Side-chain replacements in a minibinder against restriction endonuclease subunit S

The target was restriction endonuclease subunit S from Bacillota, possibly a single domain of it: MTIHFLQNIFEKSINGEWGNEDSGKGEATAVIRTSNFLNSGRLNLDNIVCRDIDKNKNSDKILRTGDIIIEKSGGSPNQPVGRVVYFDVTDQDYFTNNFTSILRVKPGYNSKYIFYLMKYLYDTKKVLKFQNQTTGIINL

The starting minibinder had this sequence: SKELKKELERIVKEFKKVVIEMEKEGEEDEEKEEELFKLGEKIFKYYMKLEEAGLIKEAEKILNKGIEEMMFNN

In silico complex, binder last:
Amino acid sequence: MTIHFLQNIFEKSINGEWGNEDSGKGEATAVIRTSNFLNSGRLNLDNIVCRDIDKNKNSDKILRTGDIIIEKSGGSPNQPVGRVVYFDVTDQDYFTNNFTSILRVKPGYNSKYIFYLMKYLYDTKKVLKFQNQTTGIINL
Amino acid sequence: SKELKKELERIVKEFKKVVIEMEKEGEEDEEKEEELFKLGEKIFKYYMKLEEAGLIKEAEKILNKGIEEMMFNN
């Protein structure tokens, strides 16, 4: 039996991108890392890094308002699902790195409510049950 | 059963209420965050009970209805 709840809400799970070291050509882009995640589900961008990422090749990986970003592993063998944060920053383009994924909500849905629902499902290991039954939706 | 469905509906309604209250206040509220955590545990519990009873589609319908209602209300 498959749990379809999350399959029908998200367009796709999109892997993050890390790119290359900033070459100084003025084309580097801000990249979110798990060190920017707050346990509250907000972002702290004070220590953002910039990386050289080809925006034309990676246009779908540029973060959009309403994206949910998920930490892939939490960095621990006994915490297979990490934190989620809500992205609503508009001051510049952002990527998120390869230890995270973008969960992009289908048009028409309230992504902020879905973020709250996911945060309080993902704050515990209960998401492992959903993930095992919905393989292919959340790329963790 | 009807009882499992009604309980999941009640829990989702309360979860939505707390989310709306948190967004309205605009401040971090540790008590409401703890409440959402507990309600999320109950959502998961009753969702799994409905799956075990062969009613996974009803559980999904209840959660999807909650999502749809938040589209209209906010």

All structures and effects on binding described here were computed predictions, not measurements.

Step 1 put glutamine in place of the binder's Glu60. The variant was predicted to bind far more weakly than the starting design, which remained the current lead. Glu60, in helix 3, had rested against target His4 and hydrogen-bonded to its backbone. Glutamine has nearly the same shape, so the lost charge may have mattered, but the variant could not be placed reliably on the target.

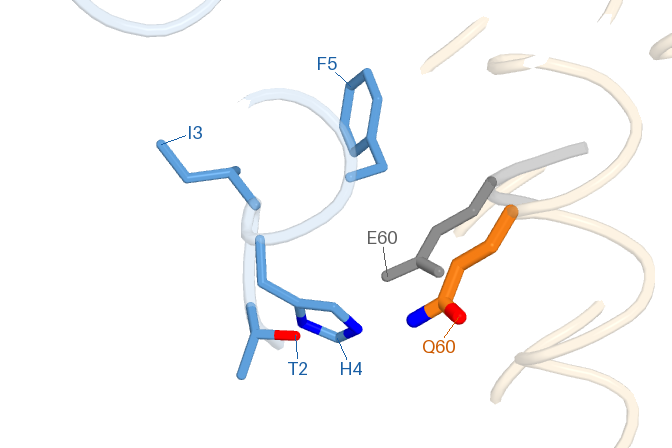
Glutamine (orange) in place of Glu60 (gray), with target Thr2, Ile3, His4 and Phe5 in blue. Each close-up shows one of several predicted models, with close polar atoms joined by dashes; the discussion ignores those that don't recur across predictions.

Step 2 combined isoleucine in place of Glu23, leucine in place of Ile43 and isoleucine in place of Met70. The computed verdict was a severely impaired binder. Glu23, in helix 1, had formed a salt bridge with target Lys112 and a hydrogen bond with Tyr116, neither of which an isoleucine side chain can make. Ile43 had only grazed target Leu117, while the loop residue Met70 had contacted target Asn110 and Tyr113. No single replacement could be blamed.

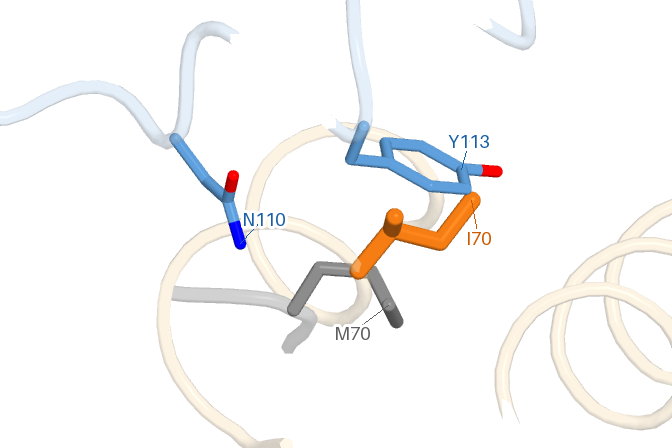
Isoleucine in place of Met70, overlaid on the earlier pose, with target Asn110 and Tyr113.

Step 3 introduced histidine in place of Glu28, phenylalanine in place of Glu60 and arginine in place of Leu63. Together they greatly loosened predicted binding. The loop residue Glu28 had paired with target Arg42, and Leu63 in helix 3 had lain against target Phe5. Removing two acids and setting a charge beside an aromatic ring were all possible costs.

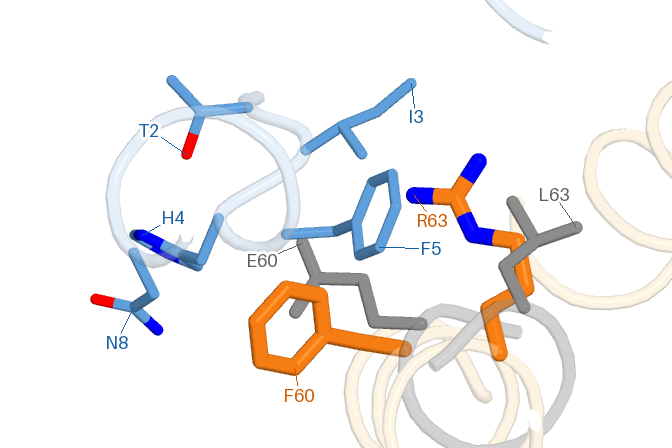
Phenylalanine in place of Glu60 and arginine in place of Leu63, with target Thr2 to Phe5 and Asn8.

In step 4, swapping in phenylalanine in place of Lys16 left a much weaker predicted binder. Lys16, in helix 1, had lain against target Tyr113. A flexible chain with a charged tip may have fitted there better than a rigid ring.

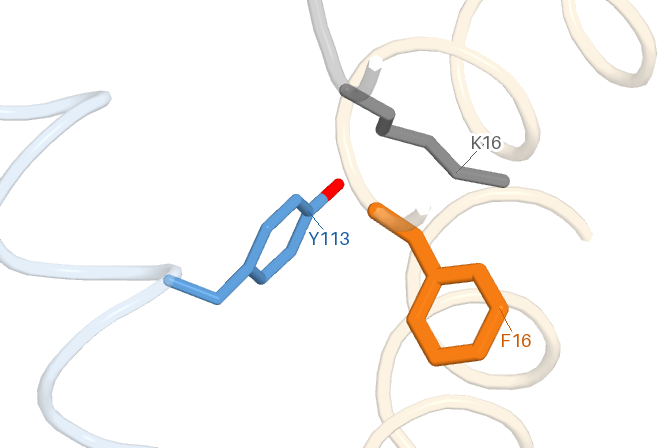
Phenylalanine in place of Lys16, with target Tyr113.

Step 5 put valine in place of Leu36 and leucine in place of Met71. Against the current lead, the variant was expected to bind far more weakly. Leu36, in helix 2, had reached target Tyr116 and Tyr120, and the loop residue Met71 had met target Gly108 and Tyr109. Both replacements stayed hydrophobic, suggesting a problem of reach or shape at one or both sites.

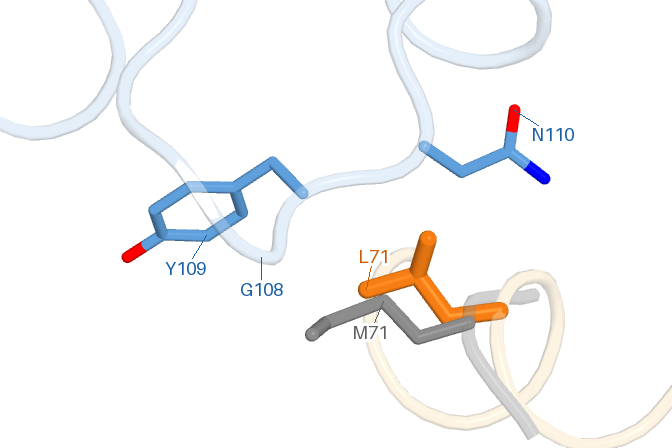
Leucine in place of Met71, overlaid on the earlier pose, with target Gly108, Tyr109 and Asn110.

Step 6 tested histidine in place of Glu23 alone, and the prediction was a badly impaired binder. Histidine is mostly neutral and would not reproduce the salt bridge to target Lys112, a loss that may also have contributed in step 2.

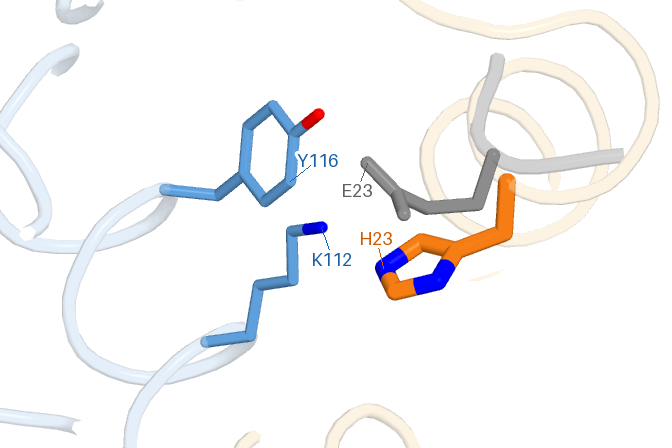
Histidine in place of Glu23, overlaid on the earlier pose, with target Lys112 and Tyr116.

Step 7 built glutamate in place of Leu63 and histidine in place of Gly66 into helix 3, which sharply loosened modelled binding. Leu63 had offered target Phe5 a nonpolar surface, and Gly66 had just brushed target Tyr113. A charge at the first site or crowding at the second could have been responsible.

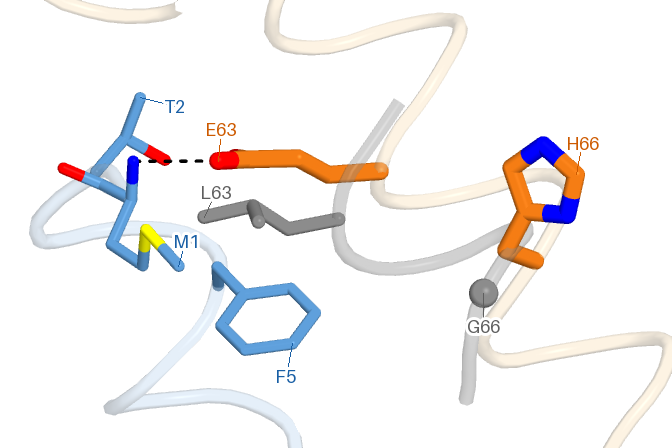
Glutamate in place of Leu63 and histidine in place of Gly66, with target Met1, Thr2 and Phe5.

In step 8, aspartate in place of Glu33 left the binder with far lower predicted affinity. Glu33 had made only marginal contact with target Tyr120, so the contacts did not explain the result. Aspartate's poorer helix-forming tendency may have unsettled helix 2.

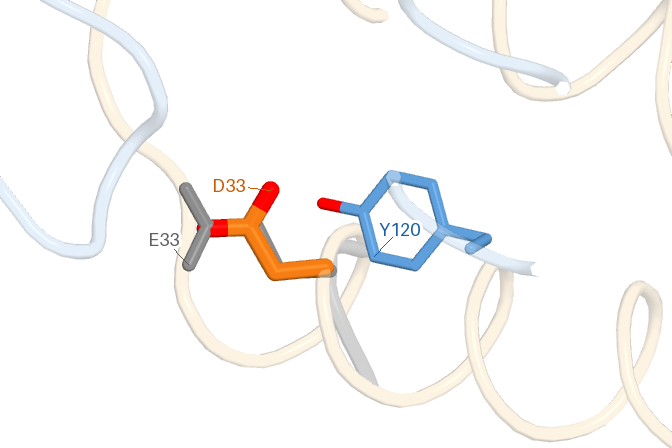
Aspartate in place of Glu33, overlaid on the earlier pose, with target Tyr120.

Step 9 put tyrosine in place of Leu36, lysine in place of Tyr47 and arginine in place of Glu60. Predicted binding was far weaker than for the current lead, still the starting design. The changes added bulk where Leu36 had met target Tyr116 and Tyr120, removed a ring that had covered target Ile3, and reversed the charge beside target His4. Their effects could not be separated.

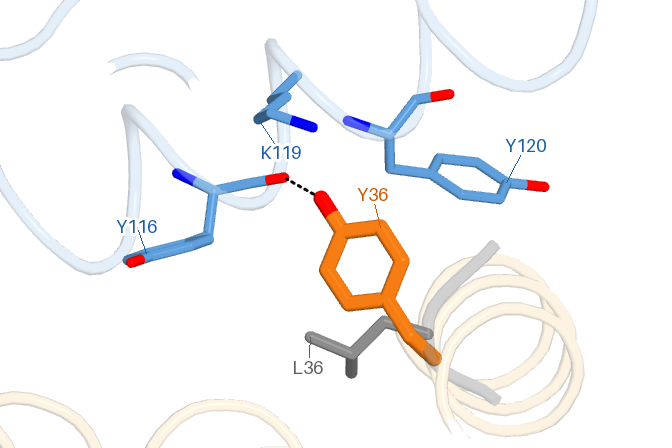
Tyrosine in place of Leu36, with target Tyr116, Lys119 and Tyr120.

Step 10 combined valine in place of Glu28 with glutamate in place of Asn64. The computed verdict was an improved binder, which became the current lead. Val28 still lay against target Arg42, so the salt bridge there appeared dispensable. Asn64, in helix 3, had only skimmed target Phe5 and Ile9, whereas Glu64 settled against Phe5, perhaps through its longer side chain. The binder's Glu51 lost contact with target Met1. Either replacement could have supplied the gain.

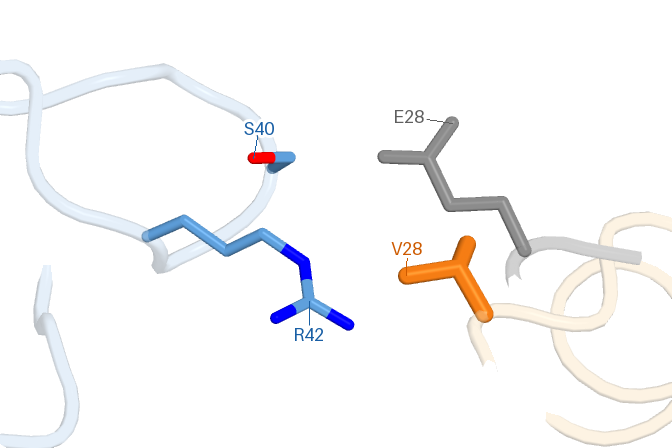
Valine in place of Glu28, with target Ser40 and Arg42.

Step 11 introduced arginine in place of Leu63 and isoleucine in place of Met70 into the new lead, greatly loosening predicted binding. The old residues had touched target Phe5 and Tyr113, respectively. Those rings may have been poor partners for a charge and a branched side chain, though neither replacement was tested alone.

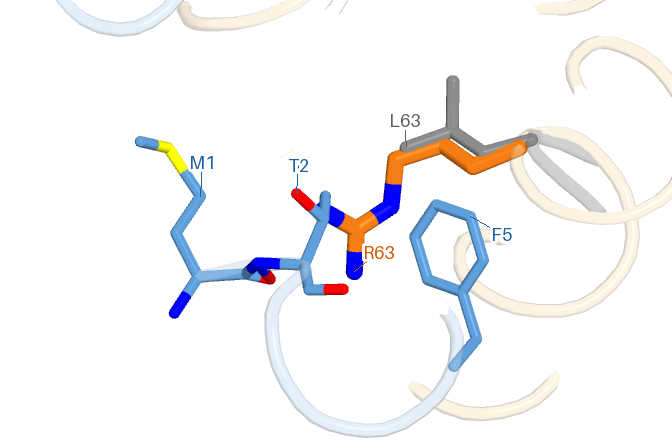
Arginine in place of Leu63, overlaid on the earlier pose, with target Met1, Thr2 and Phe5.

In step 12, glutamate in place of Gly40 gave a much weaker modelled binder. Gly40, in helix 2, had sat just within reach of target Tyr120, where there was probably little room for a long, charged side chain.

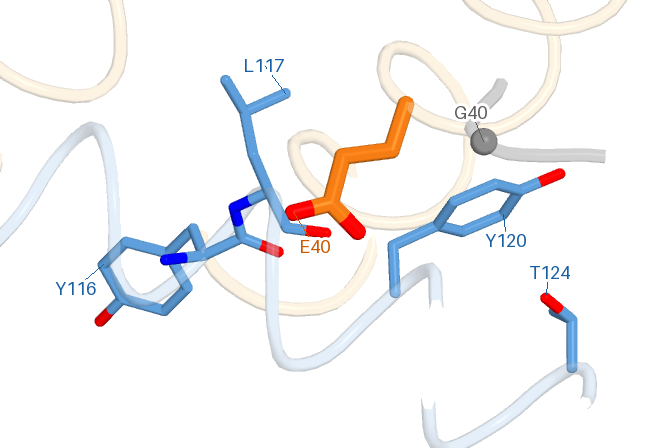
Glutamate in place of Gly40, with target Tyr116, Leu117, Tyr120 and Thr124.

Step 13 put lysine in place of Glu33 and leucine in place of Met70. The variant was predicted to bind far more weakly than the current lead. Glu33 had scarcely met target Tyr120, and Met70 had rested on target Tyr113. Charge reversal near a lysine-rich target surface or the altered shape at position 70 might have been the cause, but no dependable bound structure emerged.

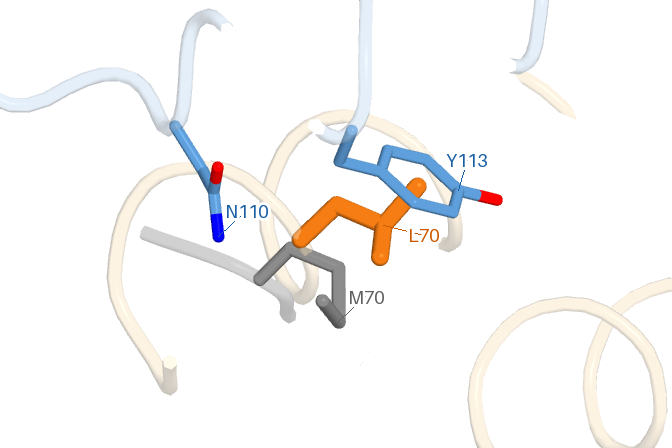
Leucine in place of Met70, overlaid on the earlier pose, with target Asn110 and Tyr113.

Step 14 tested aspartate in place of Glu60. The prediction was a greatly improved binder, and it became the current lead. In the previous lead, Glu60 had only grazed target His4. Asp60 instead lay against target Met1 and Thr2 and hydrogen-bonded to the Met1 backbone, suggesting that the shorter acid better suited the start of the target chain.

The binder also shifted. Its Glu23 exchanged contact with target Lys112 for a hydrogen bond to Asn110, Phe44 reached target Val127, Tyr47 moved from target Met1 to Phe130, and Leu63 left target Phe5.

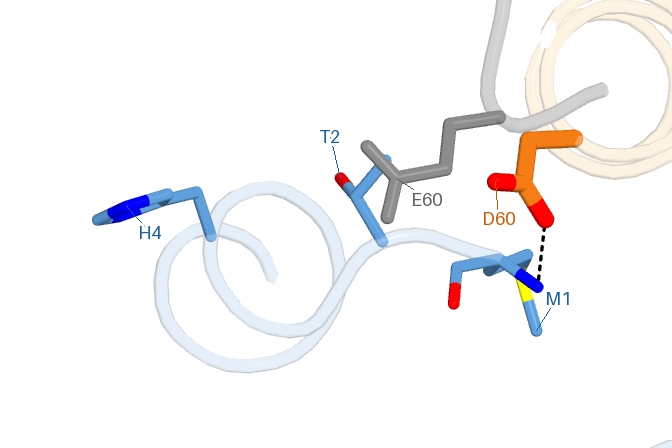
Aspartate in place of Glu60, with target Met1, Thr2 and His4.

Step 15 introduced glutamate in place of Met48, lysine in place of Ile56 and alanine in place of Ile67. Together they tightened predicted binding, and all three were carried forward. Met48 had lacked a steady partner, whereas Glu48 touched target Met1. Ile56 had brushed target Lys129, whereas Lys56 hydrogen-bonded to the backbone of target Thr2. Ala67 gave up target Met1, Phe5 and Leu117, kept Tyr109, Tyr113 and Ile114, and gained a backbone-to-backbone hydrogen bond with Asn110.

The pose moved again: the binder's Val12 gained target Tyr113, Val19 traded target Tyr116 for Lys112, and Glu33 hydrogen-bonded to target Tyr116, while Leu36 and Ile43 lost target Tyr120 and Leu121, respectively. Alanine may have allowed a closer backbone approach, but its contribution was not isolated.

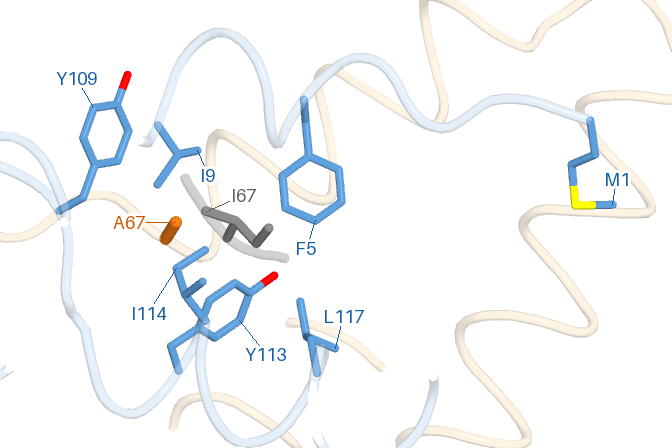
Alanine in place of Ile67, with target residues including Phe5, Tyr109, Tyr113 and Ile114.

In step 16, threonine in place of Lys16 and serine in place of Glu23 left a far weaker predicted binder than the current lead. Lys16 had contacted target Asn110 and Tyr113, and Glu23 had hydrogen-bonded to Asn110. The shorter side chains may have failed to reach these partners, and both favor helices less.

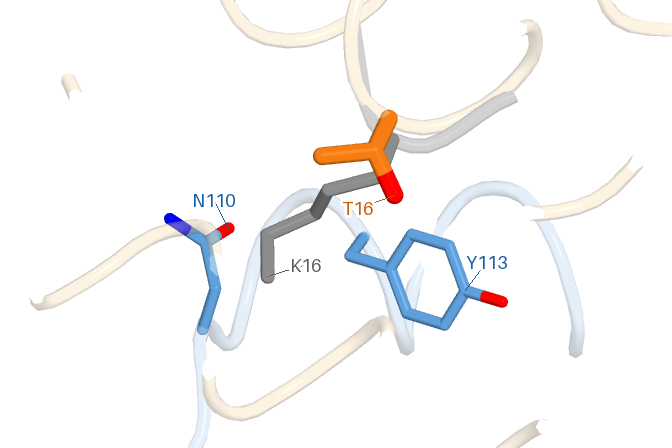
Threonine in place of Lys16, with target Asn110 and Tyr113.

The best design came from step 15 and carried Val28, Glu48, Lys56, Asp60, Glu64 and Ala67. Its interface was modelled with confidence, and it was predicted to bind far better than the starting design.

Its sequence was: SKELKKELERIVKEFKKVVIEMEKEGEVDEEKEEELFKLGEKIFKYYEKLEEAGLKKEADKILEKGAEEMMFNN

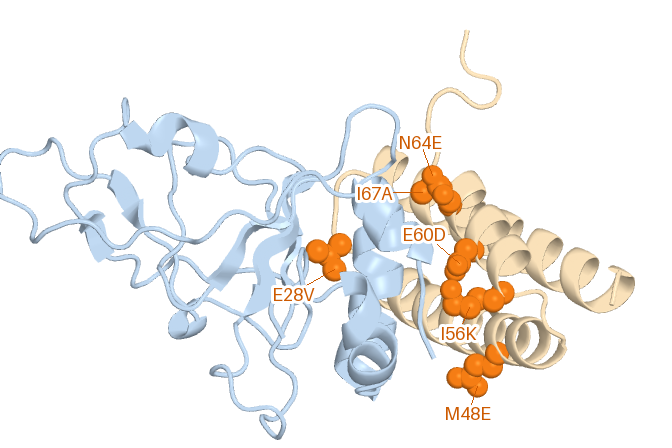
The final complex, with the target in pale blue, the binder in pale orange and the side chains that differ from the start as orange spheres.

Overall, the predictions favored a nonpolar binder face over target Tyr113, Tyr116, Leu117 and Tyr120, supplied by Val12, Phe15, Val19, Met22, Leu36, Phe37 and Phe44, although only Leu36 among these was varied. They also favored hydrogen bonds to the target backbone at Met1 and Thr2, and at Gly108 and Asn110. Single replacements gave the clearest support to a short acid at binder position 60, glutamate at 23 and 33, lysine at 16 and glycine at 40. Val28, Glu48, Lys56, Glu64 and the small Ala67 were favored only as parts of combinations. The predictions argued against removing the acid at 23 or 60, shortening it at 33, or placing an aromatic ring at 16 or a long acid at 40. Charged residues at 63 and substitutes for Leu36 or Met70 were also disfavored, with less certainty because other changes always accompanied them.